Interviewer: The target is the host cell attachment-required protein from unclassified Gammaproteobacteria.

Target sequence: MSIWVLVADASRVRLFKALKRNGPLEELRDWTHPESRLHESDLVTDGGGSNSGPGGRHGVAADPVHKPAEAERFAHELVQDLEKARSEGAFSRIYLVASPKVLGLLRKQASTELFDRVSGEIAKDLTTHSAEEIRKQLPPHL

Starting binder: DSIIQYYRDKDNKIIAIVFYDNDDPGKVVGYFLFKDGKEYPFPKKDMTSDEMYKEFQKILKEQ

Folding the sequences together gives this model.
């Protein structure tokens, strides 16, 4: 049995594994959801035959980030990563730790199959906390 | 802020939703039980997480 704990805010994701239902967290990954990742997804920076360079008016410049659009893109990408991990059997249960807004976005986009793996939701922004501090904010029996 | 845990059966059906105190996650502040597809309020007062886990195990045995 593999229990994951995902801790996120609108720009950072930290992924943990619980080795035991009542044991400590082991951090697996820590990364920031950057504007540059979204630009790479738009293929503006990739070059090649479908280069969408400055033929238009903006193309290559860093765009101002609309907070709602960025949060939705972040949630969409995160759900896609979780759906892939679920389909590959990487976890059997997952706990979601994020602000109410981010949790709402994840819930809106998650499939029924992904939600069936969700064992808890902790409506707190804990991305800056230690693994030990995060563990204390979760149900004692995961 | 909220701390919510889902207890599920072998088919991933939710059979309990448990709410924990934001400042003390060892303390259960509320829950819903589902029996035969119906919500079933269990008449228990304040519980610890350990007591809730034991109650959940009893419910599973009755099924």
């Amino acid at each position: 049995m593999s229990i994951w704990v995902l801790v996120a805010d609108a720009s950072r994701v930290r992924l943990f594994k619980a080795l035991k239902r009542n044991g400590p967290l082991e951090e697996l990954r820590d990364w920031t959801h950057p504007e540059s990742r979204l630009h790479e997804s738009d293929l503006v920076t990739d070059g090649g035959g479908s280069n969408s360079g400055p033929g238009g008016r903006h193309g290559v410049a860093a765009d101002p980030v609309h907070k709602p659009a960025e949060a939705e893109r972040f949630a969409h990408e995160l759900v896609q990563d979780l759906e892939k991990a679920r389909s590959e059997g990487a976890f059997s249960r997952i706990y979601l730790v994020a602000s109410p807004k981010v949790l709402g976005l994840l819930r809106k986009q998650a499939s029924t199959e992904l939600f069936d793996r969700v064992s808890g939701e902790i409506a707190k922004d804990l991305t800056t906390h230690s693994a030990e501090e995060i563990r204390k904010q979760l149900p004692p029996h995961l | 802020d909220s701390i919510i845990q889902y207890y599920r059966d072998k088919d991933n059906k939710i059979i309990a939703i448990v709410f924990y105190d934001n400042d003390d996650p060892g303390k259960v502040v509320g829950y819903f039980l589902f029996k035969d597809g119906k919500e079933y309020p269990f008449p228990k007062k304040d519980m610890t997480s350990d007591e809730m886990y034991k109650e959940f195990q009893k419910i599973l045995k009755e099924q």

Designer: Every structure and every effect on binding here is a computational prediction, not a measurement.

Interviewer: Is the variant with glutamine in place of the binder's Tyr6 worse at binding than the starting template?

Designer: Yes, it is predicted to be worse. Tyr6, in the first strand, lies against the target's Phe115 and Val118 through Glu121, and hydrogen bonds to Glu121. Glutamine keeps only the backbone pairing with Ser119, suggesting that the ring's broad surface matters.

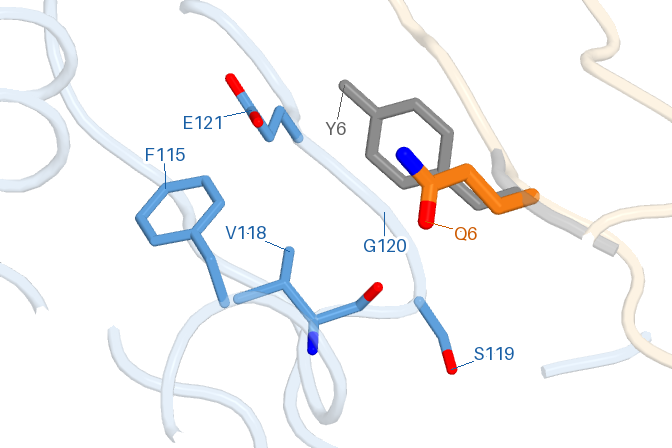
Glutamine in place of Tyr6 near Phe115 and Val118 through Glu121, with the old side chain gray, the new orange and target residues blue. Here and below, any dashes link polar atoms that lie close in one sampled model; the text counts only contacts that most of the models share.

Interviewer: Is binding lower or higher with tyrosine in place of Ser49?

Designer: Neither; it is modelled as essentially the same, so the template stays. This helix position shifts from the target's Pro140 to His141, while the binder's Asp50 and Tyr53 lose His141. Gains and losses may cancel.

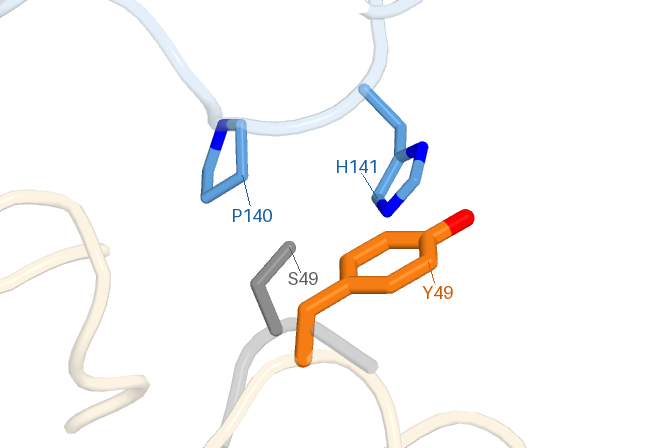
Tyrosine in place of Ser49, near the target's Pro140 and His141.

Interviewer: Would tyrosine in place of Asn12 bind weaker than the template, or stronger?

Designer: Stronger, the prediction says, and this becomes the template. Asparagine in this loop touches only the target's Asp116. Tyrosine also reaches Arg117 and hydrogen bonds to it, so the larger side chain probably covers more of that helix end.

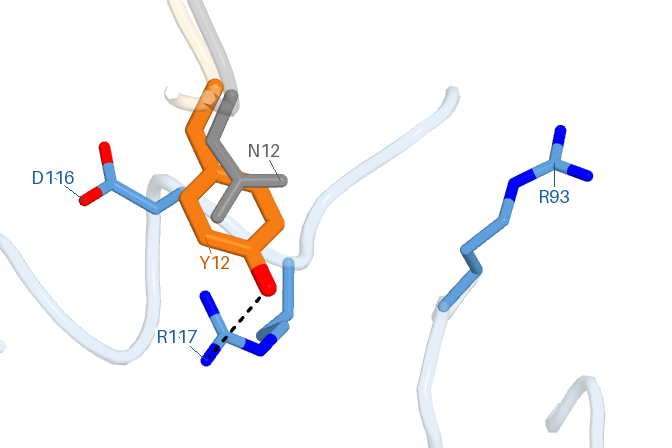
Tyrosine in place of Asn12, near the target's Arg93, Asp116 and Arg117.

Interviewer: Weaker or stronger: glycine in place of Asp1, with arginine in place of Tyr6?

Designer: Much weaker, as computed. Neither residue at position 1 holds a steady contact. Arg6 forms a salt bridge with the target's Glu121 but gives up the ring's packing, probably a poor trade, though this step cannot separate the swaps.

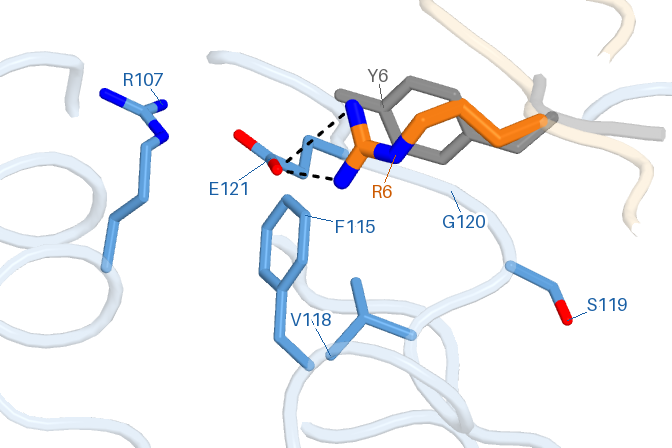
Arginine in place of Tyr6, near the target's Phe115, Ser119 and Glu121.

Interviewer: Would leucine in place of Phe19 improve our binder?

Designer: No, a large predicted setback. Neither side chain in this second-strand position steadily touches the target, and the binder's Arg8 just loses a hydrogen bond to the target's Asp116 backbone. The contacts explain little; Phe19 may support the binder's fold.

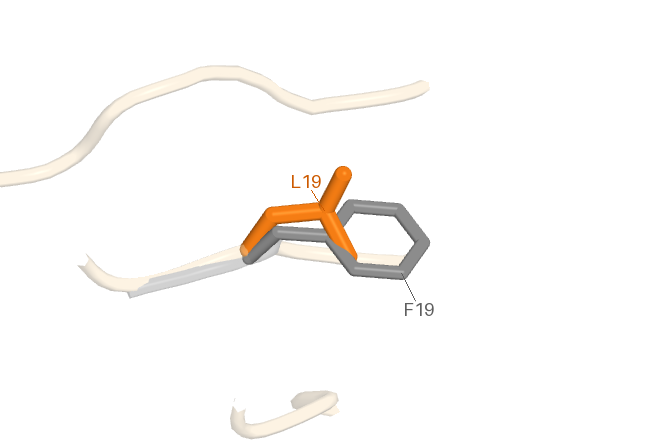
Leucine in place of Phe19, with the old binder laid onto the new pose and no target residue close enough to draw.

Interviewer: Is binding worse with tyrosine in place of Ser2 and arginine in place of Tyr6?

Designer: Yes, far worse in the prediction. Position 2 loses its backbone pairing with the target's Ala123. Arg6 reaches Glu121 and Phe115 but loses the packing along Val118 through Glu121, and the binder's Arg8 loses backbone bonds to Phe115 and Val118. Either swap could contribute.

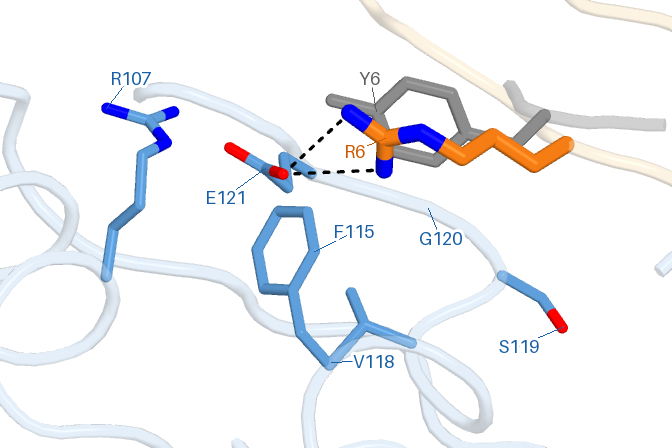
Arginine in place of Tyr6, beside the target's Phe115 and Val118 through Glu121.

Interviewer: Is binding lower or higher with tryptophan in place of Tyr53?

Designer: It is expected to be much lower. Both rings reach from the helix to the target's Arg21 and His141, so local contacts don't explain it. The binder's Arg8 loosens its hold on Phe115 and Asp116, hinting that the extra bulk shifts the fit.

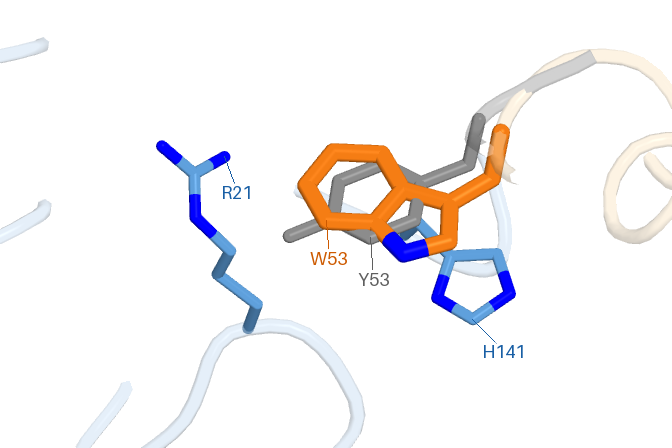
Tryptophan in place of Tyr53, near the target's Arg21 and His141.

Interviewer: Would arginine in place of Tyr6, plus glutamate in place of Lys44, bind weaker or stronger?

Designer: Far weaker, by prediction, and the binder cannot be placed reliably. Lys44 sits in a loop without steady target contact, whereas Tyr6 is central to the interface, making it the likelier cause.

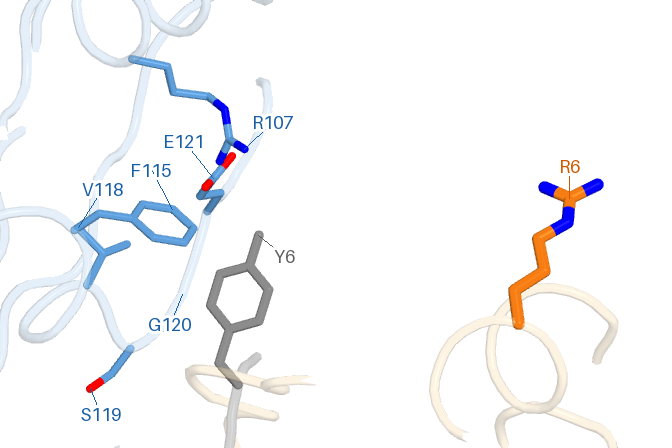
Arginine in place of Tyr6, laid onto the template's pose near the target's Phe115, Ser119 and Glu121.

Interviewer: Weaker or stronger: arginine in place of Tyr6, alone?

Designer: Much weaker in the model, again with an uncertain placement. This swap is therefore enough to cause a large drop. As with glutamine, a flexible polar chain seems a poor substitute for the flat ring.

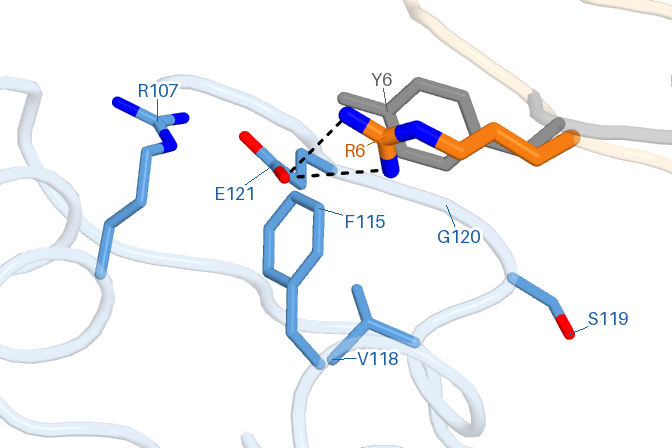
Arginine in place of Tyr6, with the target's Arg107, Phe115 and Val118 through Glu121.

Interviewer: Would glutamate in place of Gln5 be an improvement?

Designer: No, a large computed setback, with no dependable docking. From the first strand, Gln5 rests against the target's Pro139 and hydrogen bonds to Tyr95 and the His141 backbone. Glutamate has a similar shape but adds charge and cannot donate hydrogen bonds, which may break that network.

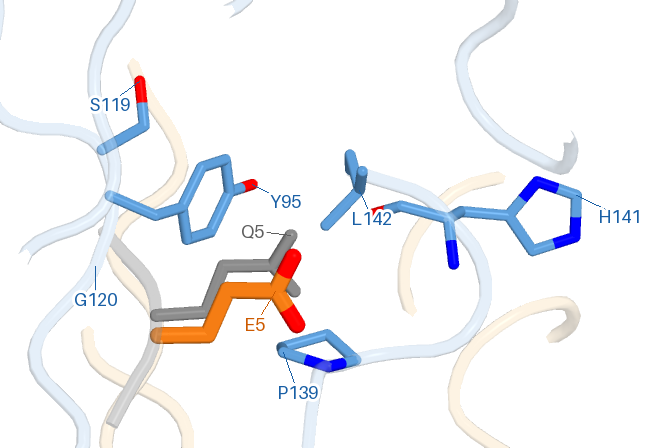
Glutamate in place of Gln5, laid onto the template's pose near the target's Tyr95, Pro139 and His141.

Interviewer: Is binding worse with phenylalanine in place of Tyr12 and histidine in place of the binder's Asn22?

Designer: Yes, it is predicted to be far worse. Lacking the hydroxyl, Phe12 keeps the target's Asp116 but loses Arg117. In another loop, His22 merely grazes Lys124 and Gln137, where asparagine made a backbone hydrogen bond to Lys124. Both losses may matter.

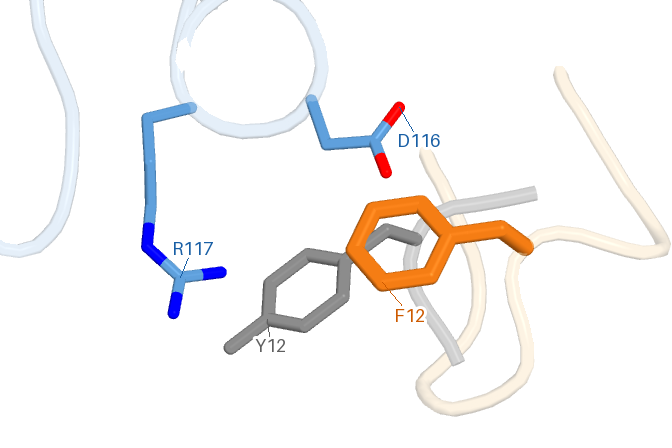
Phenylalanine in place of Tyr12, near the target's Asp116 and Arg117.

Interviewer: Is binding lower or higher with phenylalanine in place of Arg8 and lysine in place of Asn22?

Designer: Much lower, as modelled. Arg8, in the first strand, hydrogen bonds to the target's backbone at Phe115, Asp116 and Val118. Phenylalanine's ring cannot do that and only brushes the surface. Lys22 keeps the bond to the target's Lys124, so losing Arg8 is the likelier cause.

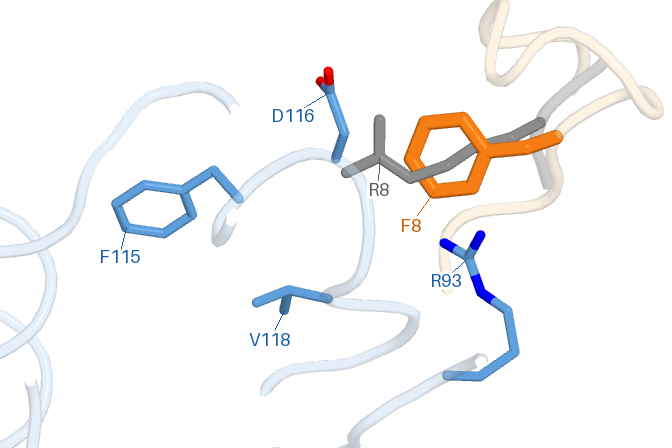
Phenylalanine in place of Arg8, near the target's Arg93, Phe115, Asp116 and Val118.

Interviewer: Would leucine in place of Gln5, with serine in place of Asn22, bind weaker or stronger?

Designer: Far weaker is the expectation, and no reliable arrangement emerges. Leucine cannot reproduce glutamine's hydrogen bonds to the target's Tyr95 and His141. That fits a need for the amide, although serine may share the blame.

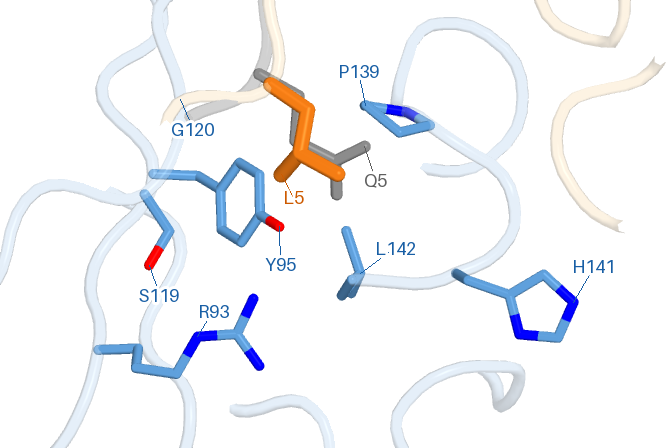
Leucine in place of Gln5, laid onto the template's pose near the target's Tyr95, Pro139 and His141.

Interviewer: Weaker or stronger: tyrosine in place of Ser2, with isoleucine in place of Pro43?

Designer: Stronger, by prediction, and both swaps enter the template. Tyr2 keeps serine's backbone pairing with the target's Ala123 and adds packing against Ala123 and the nonpolar Leu103. Loop position 43 has no steady contact either way. Tyr2 offers the visible explanation, but Ile43 could help indirectly. The earlier drop with Tyr2 probably reflects the accompanying Arg6.

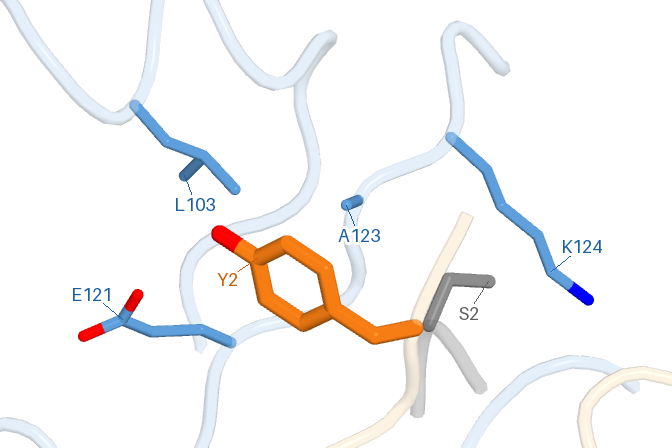
Tyrosine in place of Ser2, near the target's Leu103, Glu121, Ala123 and Lys124.

Interviewer: Would glutamate in place of Asp1 and isoleucine in place of Pro25 improve on that?

Designer: No, a large predicted setback, with the binder's position left uncertain. Asp1 only skims the target's Ala123 and Lys124, while Pro25 rests against Gln137. Proline's rigidity may shape its loop, but neither swap is isolated.

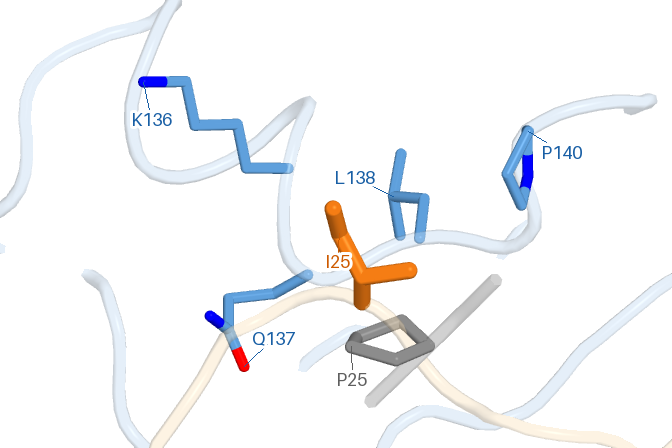
Isoleucine in place of Pro25, laid onto the template's pose near the target's Lys136, Gln137, Leu138 and Pro140.

Interviewer: Is binding worse with lysine in place of Tyr2 and aspartate in place of Tyr6?

Designer: Yes, far worse as computed, with no trustworthy placement. Charged side chains replace the rings covering the target's Leu103 and Val118 through Glu121. Aspartate might also repel Glu121.

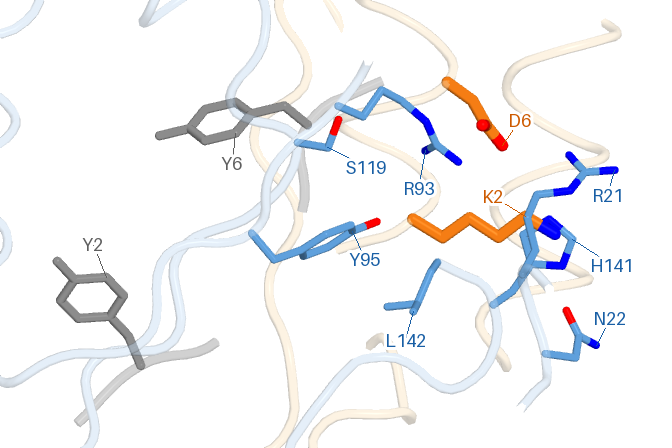
Aspartate in place of Tyr6 and lysine in place of Tyr2, laid onto the template's pose, with the target's Arg21, Tyr95, Ser119 and His141.

Interviewer: Which design is best overall?

Designer: The template carrying Tyr2, Tyr12 and Ile43. It is predicted to bind far better than the start, with a confidently modelled interface.

Its sequence is: DYIIQYYRDKDYKIIAIVFYDNDDPGKVVGYFLFKDGKEYPFIKKDMTSDEMYKEFQKILKEQ

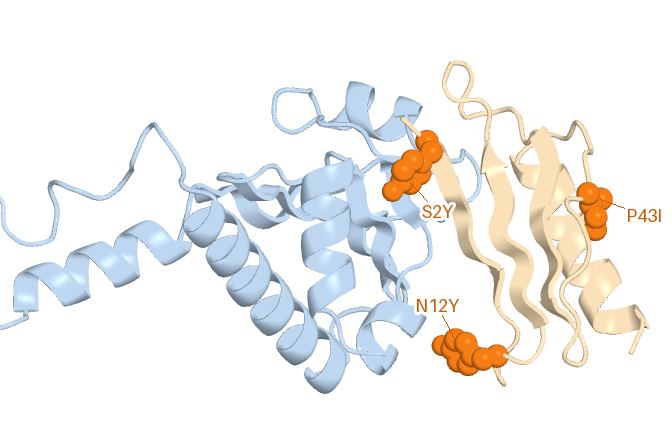
The whole final complex, target pale blue and binder pale orange, with side chains that differ from the start as orange spheres.

Interviewer: What does this target want from a binder?

Designer: The predictions favor a strand whose residues 2, 4 and 6 pair with the target's backbone at Ala123, Glu121 and Ser119. Along it, they favor tyrosine at 2 against Leu103, glutamine at 5 linking Tyr95 and His141, tyrosine at 6 covering Val118 through Glu121, and arginine at 8 bonding to the backbone around Asp116. They also favor tyrosine at 12, which in the final model holds Asp116 rather than Arg117.

The binder's Ile3, Tyr20, Ser49, Asp50 and Tyr53 cover the target's Pro139 through His141, and extra bulk at 49 or 53 brings no predicted gain. The predictions disfavor trading Tyr6's ring for a polar or charged chain, replacing Gln5's amide, and changing Phe19 to leucine, even though Phe19 makes no steady contact. The case for keeping the binder's Arg8, Asn22 and Pro25 is less certain, because they change only in paired swaps.